# Substitutions in a minibinder against an arrestin-like protein

The target is an arrestin-like N-terminal domain-containing protein from Planctomycetota.

Target sequence: MDPLISIQPSEPAAVYRPGDRFECEYQIDAVEATEVQAVEASLLWYTEGKGEDDMGVHFFQRRTSYDAEDHDLRALHRFKTDMPRSPLSYDGLLFRIRWCVRVRVFLRRGRSLVAEQPIQLGPRLTHLNPEPAATAESTGA

Starting binder sequence: MLKIFDIFAEKMKDEANKRIVKKKGKSLVKLLVKESSEEEIDLFLEGILEDFAKLGKNKSLASPKTFKKFKKEVLKEIKQ

The two are predicted to dock like this:
């Protein structure tokens, strides 16, 4: 049986907006604790479709047994981050921009596996769309 | 290399959008070949500009004036 990676955003069907608090849980099953050497969780975007692909990582966390308080990387783990201003999820004629949570599990003997959970980042709601501030903006990646 | 994508990128506010405009714009235009019909070129370029206008929240990027300038630059590049 291959290991199972479960990824559950707190609001899995929601369209997130810039500045929203994103909360997500994940866990790993069907594998012995001693087989899991590291777990990486990311909230990232990437492009699909025509043209050269691109990606950016908004949130990244790597956990190893040295860093884990509970000694078991498989146990339910939660992370939180604020959704960035851009890029928005987009389904265009030529290309798409997709967002996901990606969890990569590193096992003994150089093995690894990956699971992804799609999410949507949409535009600000009209009543929550203040005028843009100064032109300078922090990079969130 | 088409400088017009640098101009489009300057109209973006976010670094991710600037990067997408430059990288995607250049790579998408490279998909056009000499054998492409004018209709195919027009639809393709309109799509690029519509996508960029939405990304940058800047309707002028999809204007007829911008399209005419963009098409002129792309045709020059295709014909080398």
């Amino acid at each position: 049986m291959d290991p199972l990676i479960s990824i559950q955003p707190s609001e899995p069907a929601a369209v997130y907006r810039p500045g929203d608090r994103f909360e997500c849980e994940y866990q790993i099953d069907a594998v012995e604790a001693t087989e899991v050497q590291a777990v990486e969780a990311s909230l990232l975007w990437y492009t699909e479709g025509k043209g050269e692909d691109d990606m950016g990582v908004h949130f990244f966390q790597r956990r190893t047994s040295y860093d884990a308080e509970d000694h078991d990387l498989r146990a339910l783990h939660r992370f939180k981050t604020d959704m960035p201003r851009s890029p928005l999820s987009y389904d265009g004629l030529l290309f798409r921009i997709r967002w996901c949570v990606r969890v990569r599990v590193f096992l003994r003997r150089g093995r690894s596996l990956v699971a992804e959970q799609p999410i949507q980042l949409g535009p600000r709601l009209t009543h929550l769309n203040p005028e843009p501030a100064a032109t300078a903006e922090s990079t969130g990646a | 290399m088409l400088k017009i994508f640098d101009i489009f990128a300057e109209k973006m506010k976010d670094e991710a959008n600037k990067r997408i405009v430059k990288k995607k714009g250049k790579s998408l235009v490279k998909l056009l070949v000499k054998e492409s019909s004018e209709e195919e070129i027009d639809l393709f370029l309109e799509g690029i500009l519509e996508d960029f206008a939405k990304l940058g929240k800047n309707k002028s990027l999809a204007s007829p004036k911008t399209f005419k300038k963009f098409k002129k630059e792309v045709l020059k590049e295709i014909k080398q």

All structures and binding effects described here are computed, not measured.

## Leucine 55 to serine

Introduced into the binder, leucine 55 to serine gives a lower predicted affinity. Leu55, in helix 3, lightly brushes the target's Phe95 and Ile97, whereas the mutant cannot be placed reliably on the target. A small polar side chain probably suits these hydrophobic neighbors poorly. The starting design remains the baseline.

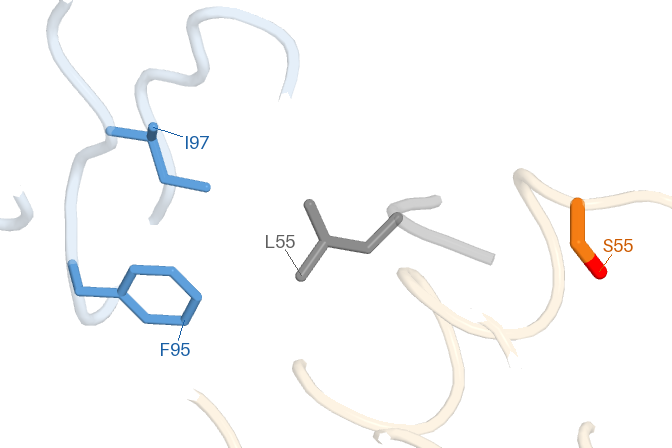
Leucine 55 to serine, overlaid on the baseline pose near target Phe95 and Ile97, with the old side chain gray, the new one orange and target residues blue. Throughout, dashed lines are the polar contacts of just the one model drawn; the text follows the consensus of the predictions, so the two can differ.

## Alanine 16 to leucine

Predicted affinity for the target is reduced after changing alanine 16 to leucine. Ala16, in helix 2, rests against the target's Pro87, and with leucine the binding mode becomes uncertain. There may be room here for little more than a methyl group, so alanine stays.

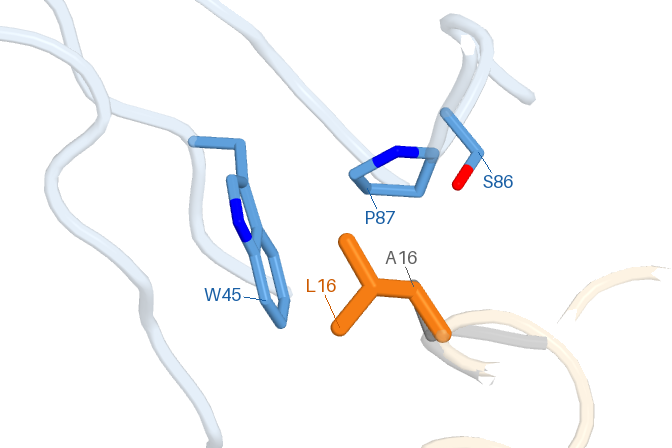
Alanine 16 to leucine, with target Trp45, Ser86 and Pro87.

## Phenylalanine 44 to valine

For the phenylalanine 44 to valine mutant, computed affinity holds about steady. Phe44, in helix 3, lies against the target's Lys50 and Leu94. Valine only grazes Leu94, and the binder's Leu31 also loses touch with Lys50. The aromatic ring appears dispensable, but without a gain the baseline is unchanged.

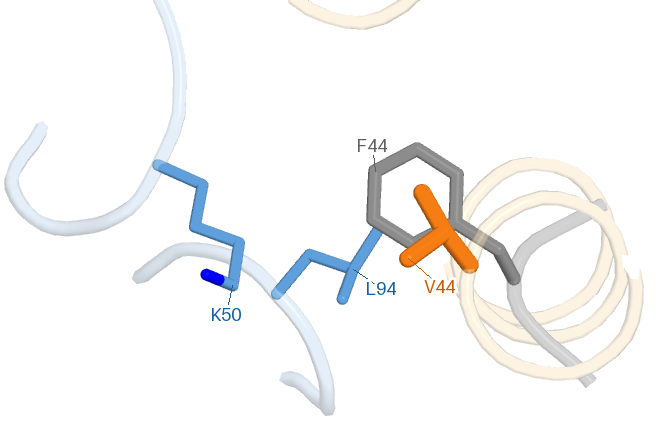
Phenylalanine 44 to valine, with target Lys50 and Leu94.

## Lysine 54 to histidine

Changing lysine 54 to histidine gives the binder an improved predicted affinity. Both residues reach from helix 3 to the target's Tyr90, but a compact ring may fit against tyrosine better than a flexible chain does. Elsewhere, binder Leu55 settles onto target Phe95, while binder Leu31 leaves target Lys50. This mutant becomes the baseline.

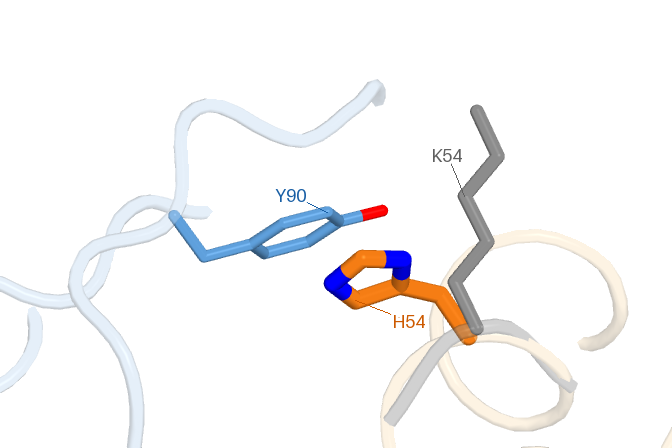
Lysine 54 to histidine beside target Tyr90, with the previous binder overlaid on the new pose.

## Lysine 11 to glutamate

Modelled affinity is sharply reduced after changing lysine 11 to glutamate. Neither residue, in helix 1, keeps a consistent contact with the target, so contacts do not explain the loss. Reversing the charge might affect the binder's fold or its longer-range electrostatics. Lysine is retained.

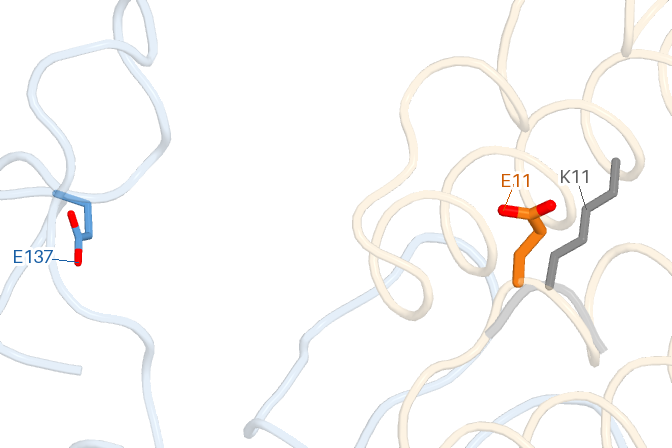
Lysine 11 to glutamate, with target Glu137.

## Glycine 47 to threonine

For the glycine 47 to threonine mutant, predicted affinity stays about level. Gly47, in helix 3, skims the target's Leu93 and Leu94, and threonine meets them more fully. The binder's Asp51 gains a backbone hydrogen bond with target Tyr90, and its Leu55 also reaches that tyrosine, but binder Phe44 loses target Lys50. These changes may offset one another, and the substitution is not kept.

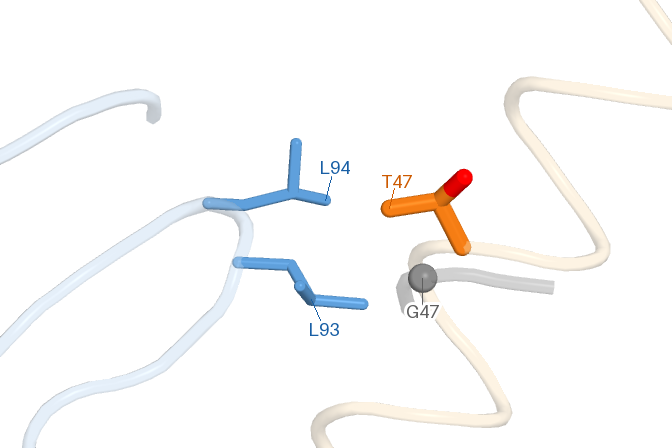
Glycine 47 to threonine, with target Leu93 and Leu94.

## Glycine 56 to phenylalanine

Introduced into helix 3, glycine 56 to phenylalanine compromises the computed affinity. Neither residue steadily touches the target, so the effect is probably indirect. The binder's Leu28 and Leu31 gain contacts with target Phe95 and Lys50, respectively. However, binder Ile20 loses Phe95, and binder Lys24 loses both its contact with target Glu52 and its hydrogen bond to the target's Gly51 backbone. Glycine stays.

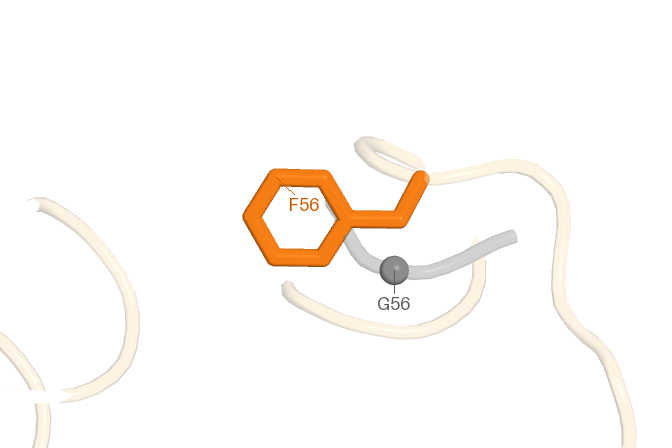
Glycine 56 to phenylalanine, with no target residue near enough to show.

## Aspartate 51 to glutamine

Predicted affinity is greatly reduced after changing aspartate 51 to glutamine. From helix 3, Asp51 nestles among the target's Tyr90, Gly92, Leu93 and Phe95, hydrogen bonding to Tyr90 and the backbone of Leu93 and Leu94. The mutant has no dependable bound arrangement and is set aside. Longer and neutral, glutamine probably cannot reproduce the carboxylate's fit in this loop.

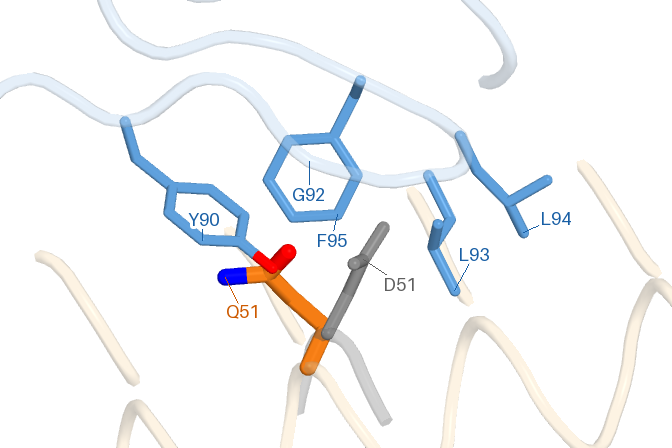
Aspartate 51 to glutamine, overlaid on the baseline pose, with target Tyr90 and Gly92 through Phe95.

## Serine 27 to threonine

For the serine 27 to threonine mutant, modelled affinity improves. Either residue, in helix 2, touches the target's Gly51 and Glu52 and hydrogen bonds to the Glu52 backbone, so the contacts offer no clear explanation. Threonine keeps the hydroxyl, and its extra methyl group may help hold it in a useful orientation. Thr27 joins His54 in the baseline.

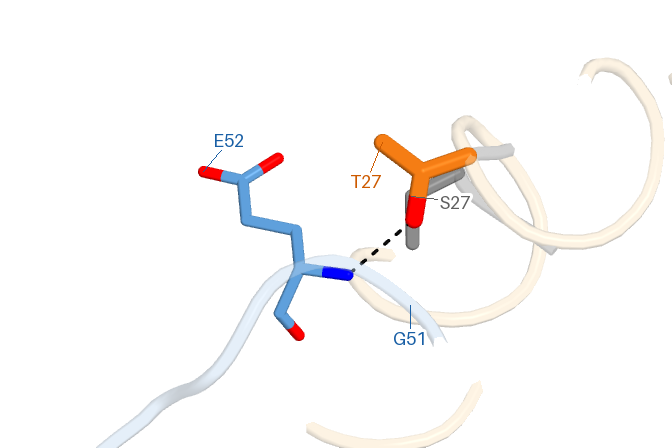
Serine 27 to threonine, with target Gly51 and Glu52.

## Isoleucine 20 to leucine

Introduced into helix 2, isoleucine 20 to leucine gives a much weaker predicted affinity. Ile20 sits on a hydrophobic patch formed by the target's Trp45, Pro87, Phe95 and Ile97, and the mutant finds no convincing position on the target. Because the two side chains are isomers, the patch seems to select for branching pattern as well as hydrophobicity. Isoleucine is kept.

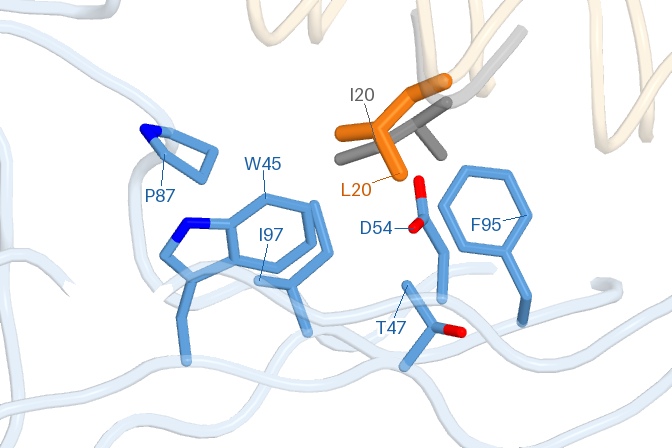
Isoleucine 20 to leucine, with target residues including Trp45, Pro87, Phe95 and Ile97.

## Lysine 24 to threonine

Computed affinity is far lower after changing lysine 24 to threonine. Lys24, in helix 2, runs alongside the target's Thr47, Gly51, Glu52 and Phe95. It also hydrogen bonds to the target backbone at Lys50, Gly51 and Glu52 and forms a salt bridge with Asp53. Short, uncharged threonine is unlikely to replace this network, and the mutant's placement is unresolved. The baseline stands.

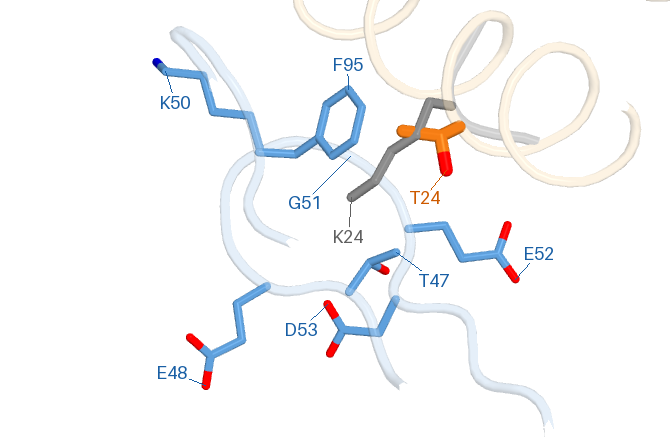
Lysine 24 to threonine, with target residues including Thr47, Lys50 through Asp53, and Phe95.

## Aspartate 51 to isoleucine

For the aspartate 51 to isoleucine mutant, predicted affinity declines steeply, and no trustworthy complex emerges. Although the target's Leu93, Leu94 and Phe95 make this region look hydrophobic, an isoleucine side chain cannot supply aspartate's hydrogen bonds to target Tyr90 and the loop backbone. Covering those polar groups without pairing them is probably costly. Aspartate stays.

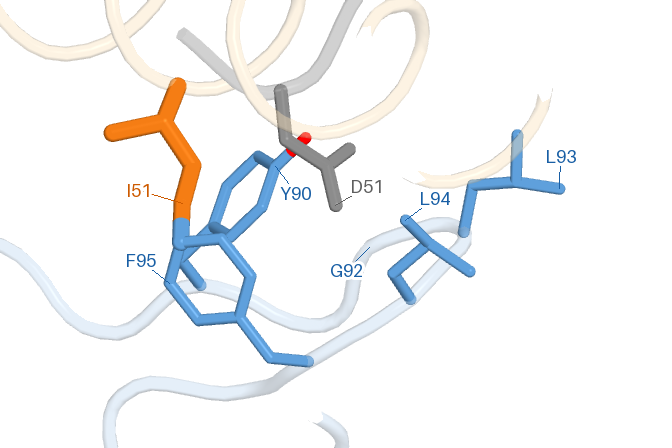
Aspartate 51 to isoleucine, with target Tyr90 and Gly92 through Phe95.

## Phenylalanine 44 to leucine

Changing phenylalanine 44 to leucine gives the binder a higher predicted affinity. Leucine keeps the contact with target Leu94 and gives up target Lys50. Binder Ile20 also loses target Phe95, while at target Glu52 the binder loses Lys24's hydrogen bond to the backbone and Thr27's close packing. These losses do not explain the gain, though leucine may fit Leu94 better than either the bulky ring or the shorter valine. The substitution enters the baseline.

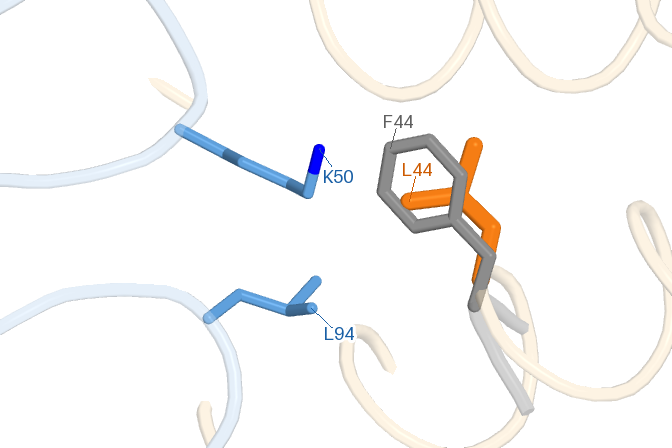
Phenylalanine 44 to leucine, with target Lys50 and Leu94.

## Leucine 28 to arginine

Expected affinity is severely reduced after changing leucine 28 to arginine. Leu28, in helix 2, spans two target loops, touching Lys50 and Gly51 in one and Leu94 in the other. The mutant lacks a well-defined binding mode, plausibly because it brings a large, positive side chain next to both a lysine and a hydrophobic residue. Leucine remains.

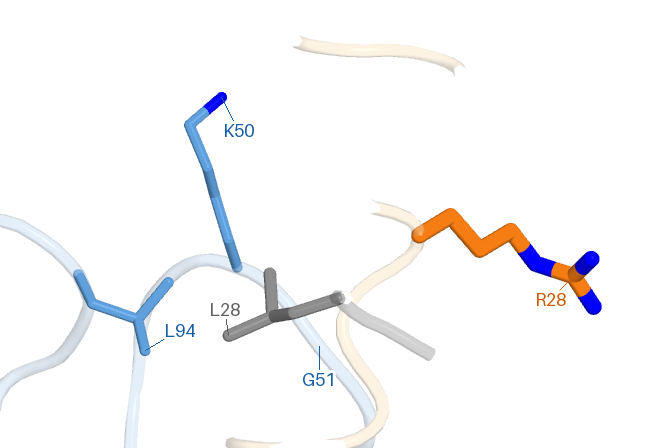
Leucine 28 to arginine, with target Lys50, Gly51 and Leu94.

## Aspartate 51 to asparagine

For the aspartate 51 to asparagine mutant, modelled affinity falls sharply. In this baseline, Asp51 hydrogen bonds to the target's Tyr90 and the backbone of Leu93, Leu94 and Phe95. Asparagine is nearly the same size, yet the mutant cannot be positioned with confidence and is dropped. Together with glutamine and isoleucine, this suggests that the loop needs the carboxylate itself, whose charged oxygens are good partners for backbone NH groups.

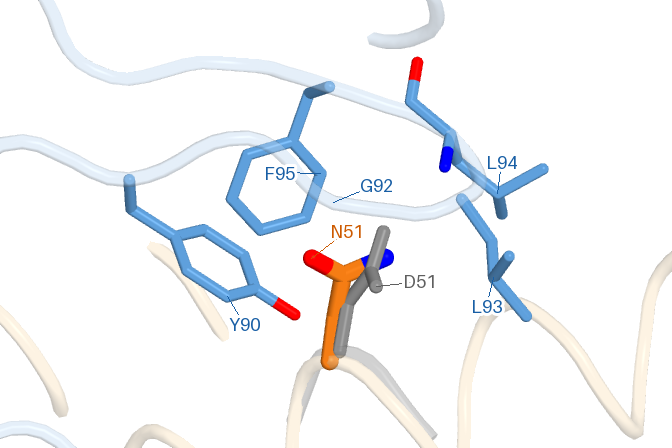
Aspartate 51 to asparagine, overlaid on the baseline pose, with target Tyr90 and Gly92 through Phe95.

## Leucine 44 to tyrosine

Introduced into the binder, leucine 44 to tyrosine gives a greatly compromised predicted affinity. Tyrosine touches target Lys50 instead of Leu94. Binder Leu55 loses target Ile97, although binder Ile20 and Thr27 regain target Phe95 and Glu52, respectively. Since phenylalanine is tolerated in earlier baselines, the added hydroxyl may be what pulls the ring away from Leu94. Leucine is retained.

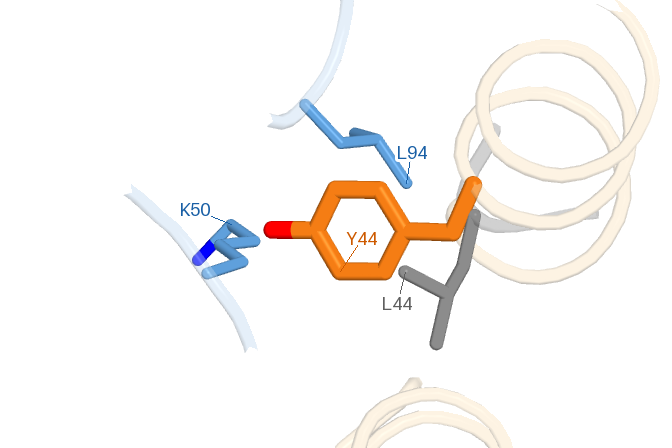
Leucine 44 to tyrosine, with target Lys50 and Leu94.

## The resulting design

The best design combines lysine 54 to histidine, serine 27 to threonine and phenylalanine 44 to leucine. It is predicted to bind far better than the starting design, with a confidently modelled interface.

Final binder sequence: MLKIFDIFAEKMKDEANKRIVKKKGKTLVKLLVKESSEEEIDLLLEGILEDFAHLGKNKSLASPKTFKKFKKEVLKEIKQ

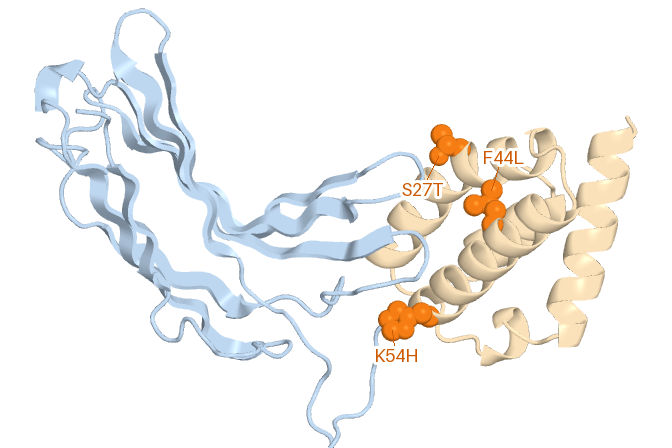
The final complex, with the target pale blue, the binder pale orange and the substituted side chains as orange spheres.

## What this target wants from a binder

The predictions favor an interface carried by binder helices 2 and 3, with two polar anchors. A long, positive Lys24 engages the target loop from Lys50 to Asp53, and a short, negative Asp51 engages target Tyr90 and the backbone from Leu93 to Phe95. Binder Arg19 and Lys23 add salt bridges to target Asp54, though no mutant tests them.

Around these anchors, the predictions favor nonpolar binder side chains of particular shapes: small Ala16 against target Pro87, beta-branched Ile20 on the patch around target Trp45, Leu28 and Leu44 against target Leu94, and Leu55 against target Phe95 and Ile97. They also prefer threonine at 27, bonded to the target's Glu52 backbone, and histidine at 54, beside target Tyr90.

In the binder, they argue against neutralizing Asp51, shortening Lys24, enlarging Ala16, shifting the branch of Ile20, or putting polar groups at 28, 44 and 55. Glutamate at 11 and phenylalanine at 56 are also disfavored, despite making no steady target contact. Each predicted gain comes from refining a position that already touches the target, and extra contacts alone do not guarantee one.